The target was small ribosomal subunit protein bS16.

Target sequence: MVVIRLARFGRKKRPFYRIVVTDSRKRRDSGWIESIGYYNPLTDPVTVKIDEERLNYWLGVGAKMSERVKKLSGK

Starting minibinder sequence: SKEERLRDLKKLLKEMEKEAAKAKSEKEMEEIYANFAIKFIDQNEKEELSELEKAVDVFEAKLDIYIAEFRKKQAQ

Folding the sequences together gives this model.
């Protein structure tokens, strides 16, 4: 199953995230299929960047968004 | 490759050091760190996730040093 989710980086107090397309059945360390954006709460204002063309492509082929990605994308 | 990843890491760490020296707040230093860590990940996205996580930890360890030095200057 293809899932669009956040990949967390940094320590607990300074997290930032990549928005990634993954296969939920693969091992975590195998990486992601595609990175389509990022969520950086360390900036002021907070930065959210999403490649809408890539997002719409993956949604169109049946990918599911995590709840956090749904909130960030407004979909 | 591993050699290319290490070269990228060293280059970006040097660049981050230069920008952090110009920073005027801890918040700005954190933004600089995040931007360079993201740049490294973008340049090395085919690497295993655990290797990317280790590299980000190096960027953050350098940030901690820069913040500690900044705080020492502010307390003088």
């Amino acid at each position: 199953m293809v899932v669009i989710r956040l990949a967390r980086f940094g320590r607990k107090k300074r997290p930032f995230y990549r928005i990634v397309v993954t296969d939920s059945r693969k091992r975590r360390d195998s990486g992601w299929i595609e990175s389509i954006g990022y969520y950086n709460p360390l900036t002021d204002p907070v930065t959210v960047k999403i490649d809408e063309e890539r997002l719409n492509y993956w949604l169109g082929v049946g990918a599911k968004m995590s709840e956090r990605v749904k909130k960030l994308s407004g979909k | 490759s591993k050699e290319e990843r290490l070269r990228d890491l060293k280059k970006l760490l040097k660049e981050m050091e230069k920008e952090a020296a110009k920073a005027k707040s801890e918040k700005e230093m954190e933004e600089i760190y995040a931007n360079f860590a993201i740049k490294f990940i973008d340049q090395n996205e085919k690497e295993e996730l655990s290797e990317l996580e280790k590299a980000v930890d190096v960027f953050e360890a350098k940030l901690d040093i820069y913040i500690a030095e900044f705080r020492k200057k502010q307390a003088q």

All structures and binding effects here were computed, and experiments might show otherwise.

## Variant 1: E53I

With E53I, the binder's predicted association with the target deteriorated relative to the starting design, which remained the baseline. Binder Glu53, in helix 3, had rested against target Phe9 and formed a salt bridge with target Arg28. The variant could not be placed reliably, but isoleucine has no charge, so losing that bridge was a plausible cost.

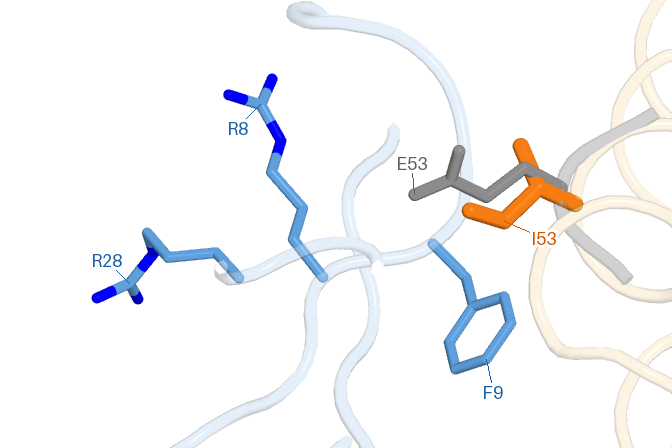
E53I beside target Arg8, Phe9 and Arg28, with the old side chain gray, the new one orange and target residues blue. Only one of the repeated predictions is pictured each time, with dashes for its possible hydrogen bonds; the text counts only contacts that most of the models share.

## Variant 2: K27R

Mutation: K27R | predicted binding: weakened relative to the baseline. Binder Lys27, in helix 2, had hydrogen-bonded to the backbone of target Leu42. Arginine kept the positive charge, but its contacts were uncertain. Its broader, flat end group may have fitted this spot less well than lysine's compact amine.

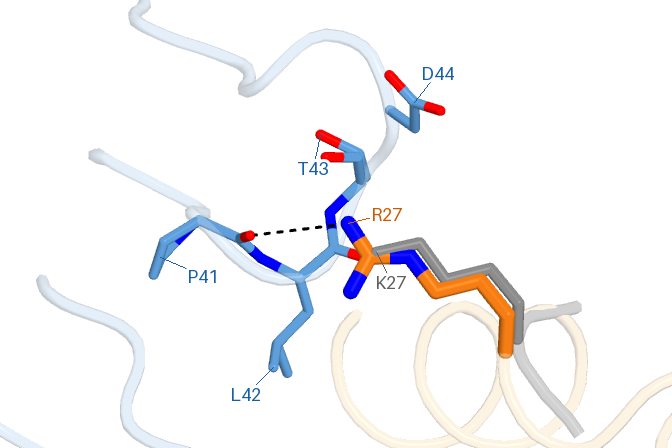
K27R with target Pro41, Leu42, Thr43 and Asp44.

## Variant 3: L52M/L63M

Edited by L52M/L63M, the binder was expected to bind less strongly. Both leucines lay in helix 3, Leu52 against target Trp32 and Leu63 against target Arg14. Methionine is also hydrophobic, but more flexible and perhaps costlier to hold in place. No dependable pose emerged, and the effects of the two mutations could not be separated.

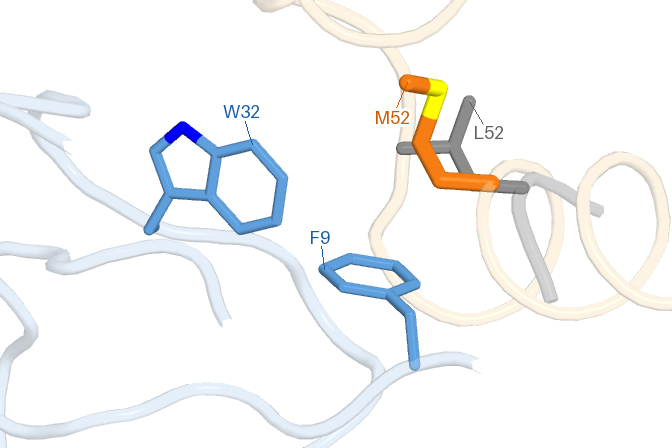
L52M near target Phe9 and Trp32.

## Variant 4: L52A

With L52A, the modelled association seemed to deteriorate. Alanine removed most of the binder side chain that had reached target Trp32. The new geometry was unresolved, though less cover for that aromatic ring was a possible cause.

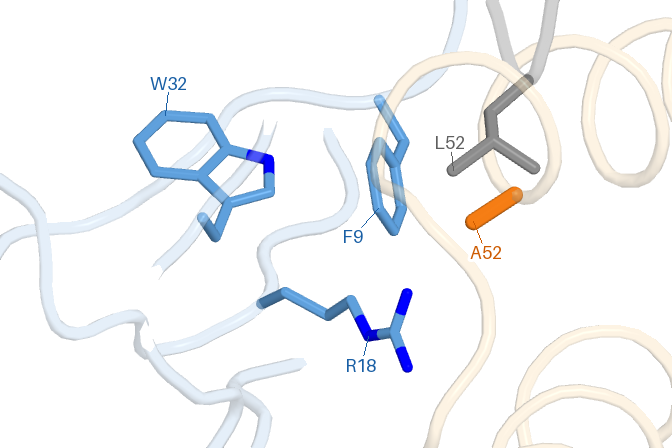
L52A with target Phe9, Arg18 and Trp32.

## Variant 5: I41R

Mutation: I41R | predicted binding: greatly weakened relative to the baseline. Binder Ile41, in helix 2, had nestled among target Phe9, Phe16, Arg18 and Trp32. The variant's own pose was unreliable, but a long, positively charged side chain probably suited neither the aromatic rings nor the like charge of Arg18.

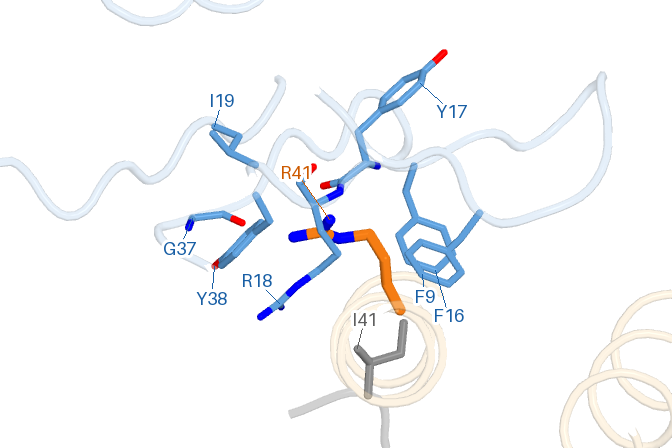
I41R laid onto the baseline pose, among target residues including Phe9, Phe16, Arg18 and Tyr38.

## Variant 6: A34G

Carrying A34G, the binder was predicted to bind less strongly. Its Ala34, in helix 2, had touched target Leu42. Glycine lacks the methyl group for that contact and tends to loosen helices. Either could have mattered, and the modelled complex was too uncertain to tell.

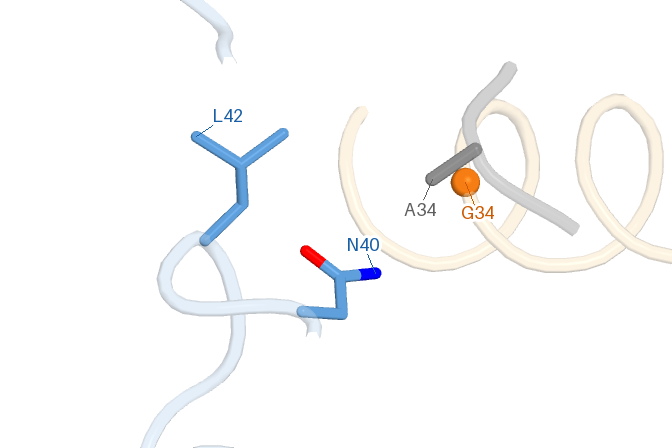
A34G beside target Asn40 and Leu42.

## Variant 7: E48M/V56T

With E48M/V56T, the computed association deteriorated. Binder Glu48, in the loop between helices 2 and 3, had sat near the like charge of target Asp29, while binder Val56 in helix 3 had met target Phe9 and Phe16. A hydroxyl beside those rings may have outweighed any relief of repulsion, but neither mutation was isolated and the new contacts were unknown.

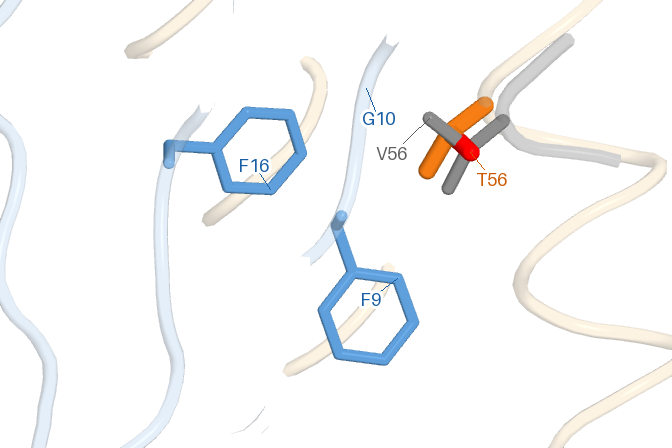
V56T with target Phe9, Gly10 and Phe16.

## Variant 8: K27F

Mutation: K27F | predicted binding: weakened relative to the baseline. A phenyl ring cannot donate the hydrogen bond that binder Lys27 had made to the backbone of target Leu42. Its placement was unclear, but together with K27R this suggested that both the polarity and the shape of lysine mattered.

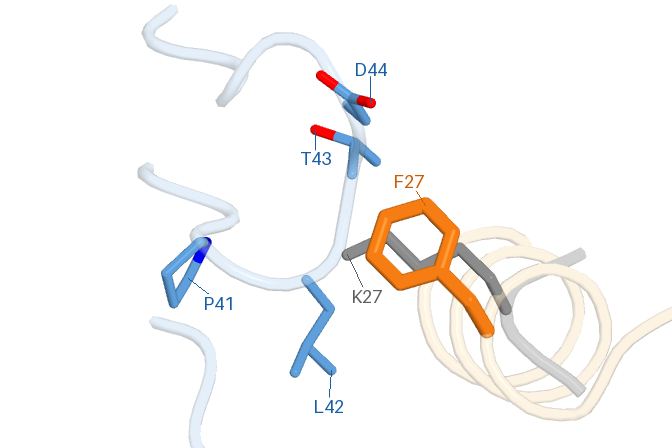
K27F alongside target Pro41 through Asp44.

## Variant 9: I41A

Edited by I41A, the binder was expected to hold the target less strongly. No trustworthy arrangement emerged, but alanine presumably left a gap where binder Ile41 had met target Phe9, Phe16, Arg18 and Trp32. The loss was smaller than with arginine, suggesting that underfilling this site cost less than adding bulk and positive charge.

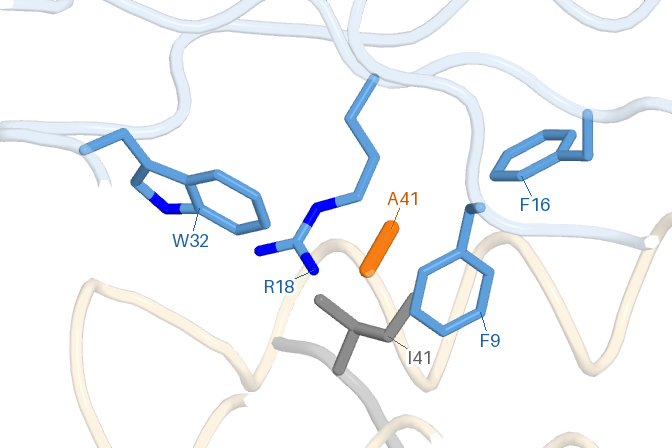
I41A among target Phe9, Phe16, Arg18 and Trp32.

## Variant 10: K27R/E60M

With K27R/E60M, the predicted association deteriorated. Binder Glu60, in helix 3, had formed salt bridges with target Arg11 and Arg14, also lying against Arg11 and hydrogen-bonding to its backbone. Methionine could not supply those polar interactions. However, the pose was uncertain and K27R had already been unfavorable alone, so the share due to E60M was unknown.

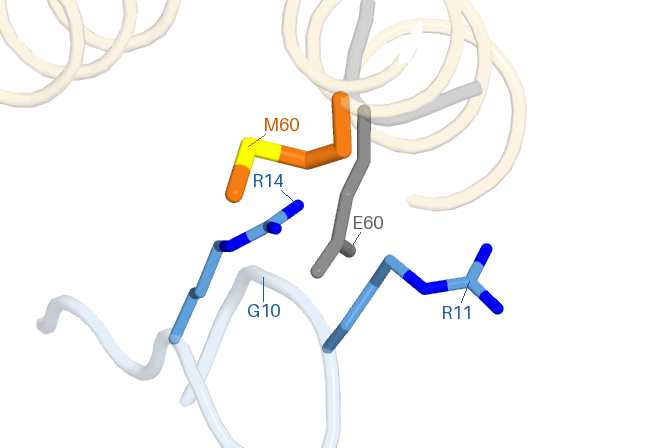
E60M near target Gly10, Arg11 and Arg14.

## Variant 11: Y33M

Mutation: Y33M | predicted binding: weakened relative to the baseline. Binder Tyr33, in helix 2, had leaned on target Phe16 and Leu42. Methionine could not be located with confidence, and its narrow, flexible chain may have been a poor substitute for the broad ring.

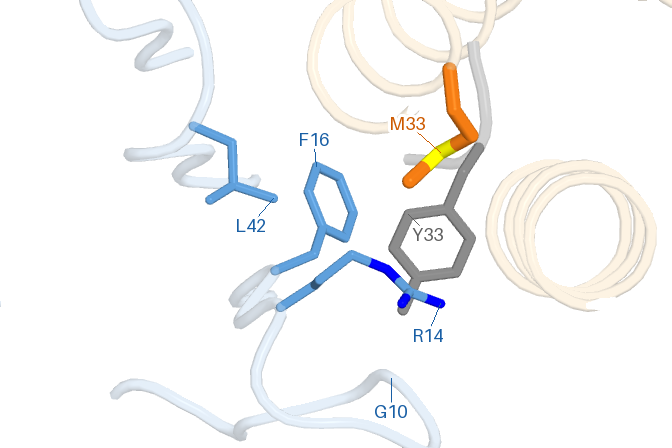
Y33M with target Gly10, Arg14, Phe16 and Leu42.

## Variant 12: L49Y/E60K

Carrying L49Y/E60K, the binder was predicted to bind less strongly. Its Leu49, at the start of helix 3, had fitted against target Phe9, Arg28 and Asp29, with its backbone hydrogen-bonded to Asp29. Tyrosine might have crowded that site, while lysine put a positive charge where binder Glu60 had paired with target Arg11 and Arg14. Without a settled pose or single mutations, neither explanation could be confirmed.

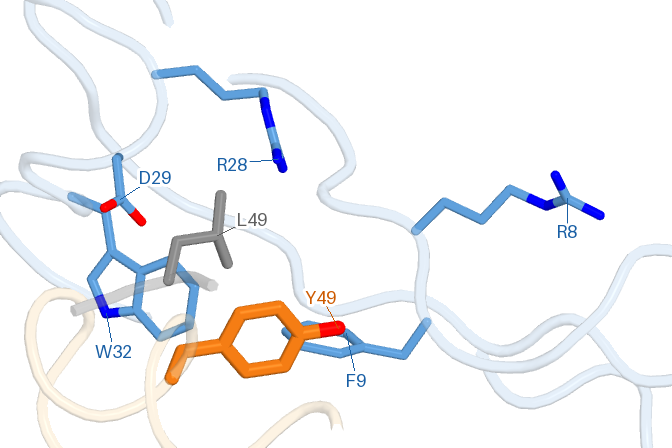
L49Y overlaid on the baseline pose, with target Arg8, Phe9, Arg28, Asp29 and Trp32.

## Variant 13: A34V

With A34V, the predicted association improved greatly. Where binder Ala34 had touched target Leu42, valine engaged target Phe16 and Asn40. Its two extra methyl groups probably filled space beside the aromatic ring, consistent with glycine's poorer result here.

The surrounding interface shifted too. Binder Ile38, Glu48 and Glu60 gained packing against target Arg18, Asp29 and Arg14, respectively. Binder Glu30 lost its salt bridge to target Arg14, binder Glu31 its hydrogen bond to the backbone of target Asp44, and binder Tyr33 its contact with target Leu42. Better central packing apparently outweighed these losses. A34V was carried forward as the new baseline.

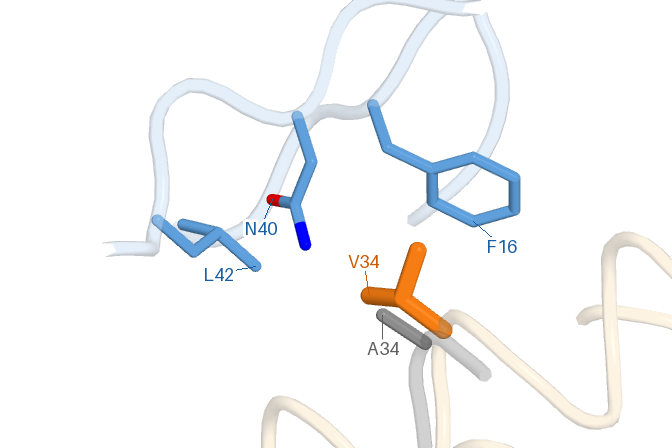
A34V beside target Phe16, Asn40 and Leu42.

## Variant 14: E48P/L52K

Mutations: E48P/L52K | predicted binding: improved relative to the A34V baseline. Binder Glu48 had pressed against target Asp29 despite their shared negative charge, whereas proline only brushed it. In this baseline binder Leu52 merely grazed target Phe9 and Trp32, and lysine did the same. Binder Glu45, in the loop, gained a hydrogen bond to target Trp32.

Proline may have relieved repulsion and stiffened the loop, but neither mutation could be credited alone. Both joined A34V in the baseline.

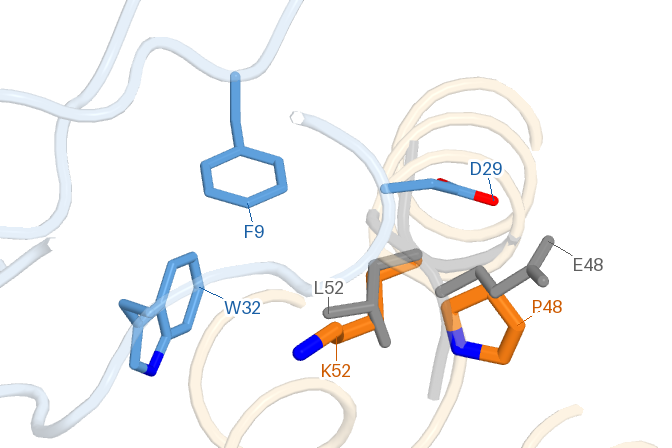
E48P and L52K with target Phe9, Asp29 and Trp32.

## Variant 15: S50N/E60D

Edited by S50N/E60D, the binder was expected to bind far less strongly. Its Ser50, early in helix 3, had hydrogen-bonded to target Asp29 through both backbone and side chain. Asparagine made no lasting contact, and neighboring binder Leu49 also lost its backbone hydrogen bonds to Asp29.

Binder Asp60 kept the hydrogen bond to the backbone of target Arg11 and formed salt bridges with both Arg11 and Arg14, where the baseline's Glu60 bridged only Arg14. Packing against target Arg14 was lost at binder positions 30 and 60. The broken Asp29 network seemed the likelier cause, though it was not tested separately.

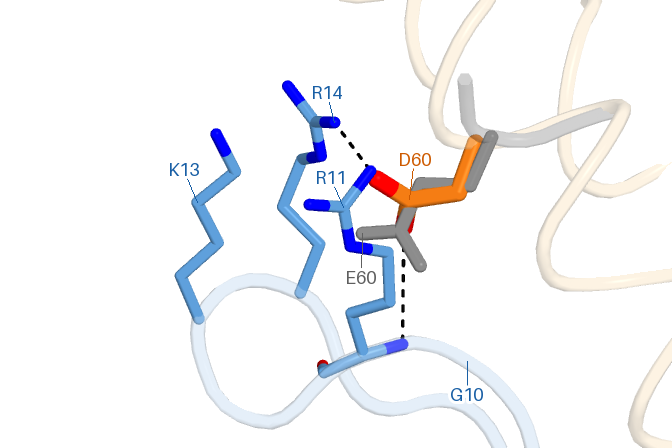
E60D near target Gly10, Arg11, Lys13 and Arg14.

## Variant 16: D42Y

With D42Y, the modelled association deteriorated sharply. Binder Asp42, in helix 2, had formed a salt bridge with target Arg18, which tyrosine scarcely reached. The mutation apparently gave up a charge pair without gaining useful packing in return.

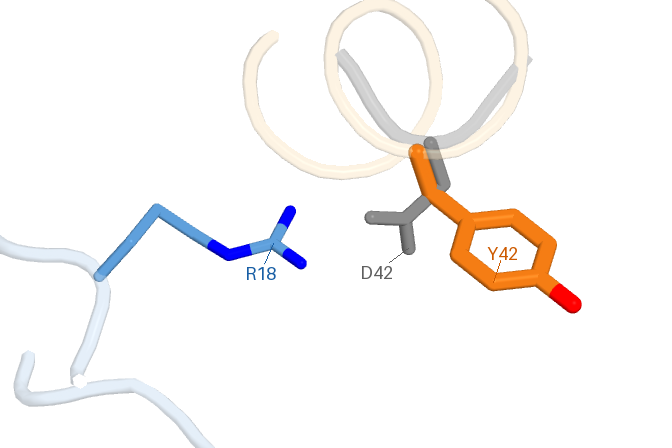
D42Y beside target Arg18.

## Variant 17: L63D

Mutation: L63D | predicted binding: greatly weakened relative to the baseline. Binder Leu63 had lain against target Arg14. Aspartate could in principle pair with arginine, but no reliable complex was obtained. The position may have needed nonpolar surface, and another acid near binder Glu60 and Asp64 could also have strained helix 3.

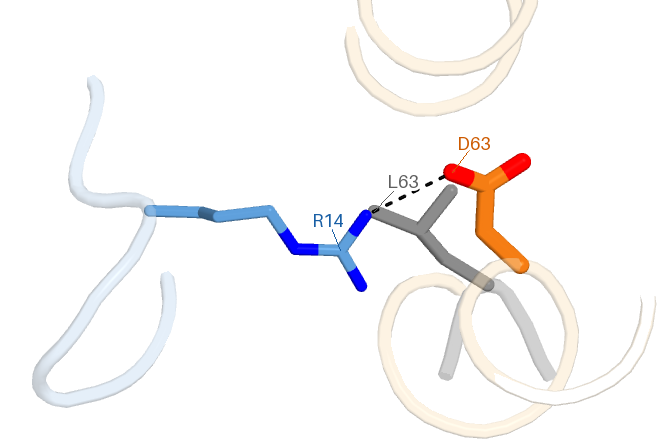
L63D with target Arg14.

## Variant 18: I38M

Carrying I38M, the binder was predicted to bind much more strongly. Its Met38, in helix 2, met target Phe16, Arg18 and Tyr38 just as isoleucine had, so the contact partners did not explain the gain. The longer, unbranched side chain may have fitted them more closely, and sulfur often interacts favorably with aromatic rings. I38M was added to the baseline.

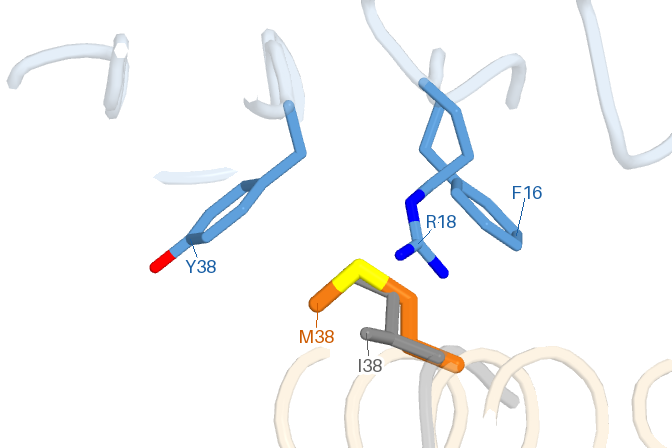
I38M among target Phe16, Arg18 and Tyr38.

## Variant 19: V34M/E53D

With V34M/E53D, the computed association deteriorated greatly. Binder Met34 still touched target Phe16, and binder Asp53 still touched target Phe9, but the shorter acid lost the salt bridge to target Arg28. In helix 2, binder Lys27 lost its hydrogen bond to target Leu42, and binder Glu31 and Tyr33 parted from target Thr43 and Phe16, respectively.

New contacts from binder Leu49 and Lys52 to target Trp32 did not compensate. Methionine may have nudged helix 2 away, but its effect could not be separated from that of E53D. Neither mutation was kept.

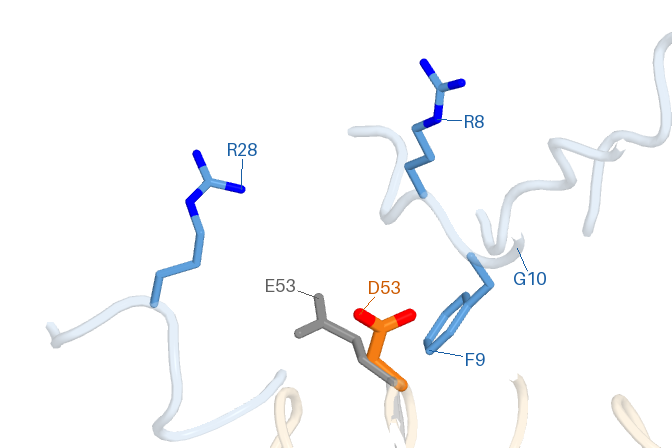
E53D with target Arg8, Phe9, Gly10 and Arg28.

## Final design

The best design was A34V/I38M/E48P/L52K. It had a confidently modelled interface and was predicted to bind far better than the starting design.

Final sequence: SKEERLRDLKKLLKEMEKEAAKAKSEKEMEEIYVNFAMKFIDQNEKEPLSEKEKAVDVFEAKLDIYIAEFRKKQAQ

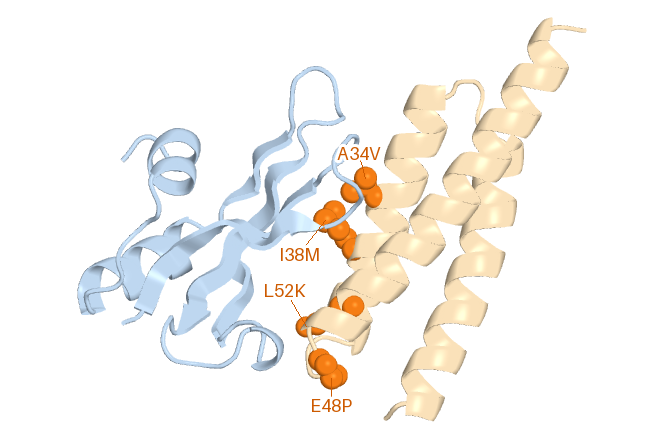
The whole final complex, with the target pale blue, the binder pale orange and the side chains changed by A34V/I38M/E48P/L52K as orange spheres.

## What the predictions favored

The predictions favored a closely fitted hydrophobic face over target Phe9, Phe16, Trp32 and Tyr38, supplied by binder Tyr33, Val34, Ala37, Met38, Ile41, Leu49 and Val56. The largest gains came from a small branched side chain at binder position 34 and a flexible nonpolar one at 38. Among the residues tried, position 41 preferred isoleucine and position 33 an aromatic ring.

Around that face, they favored binder acids paired with target arginines: Asp42 with Arg18, Glu53 with Arg28, and Glu60 and Asp64 with Arg14, against which binder Leu63 also rested. Hydrogen bonds tied binder Lys27 to the backbone of target Leu42, binder Glu45 to target Trp32, and binder Leu49 and Ser50 to target Asp29. Proline at binder position 48 and lysine at 52 were favored as a pair.

The clearest things to avoid in the binder were arginine at 41, an acid at 63 and tyrosine in place of Asp42, along with the combinations S50N/E60D and V34M/E53D. Trimming side chains at 34, 41 or 52, replacing Lys27, or making position 53 hydrophobic also weakened predicted binding in the starting design.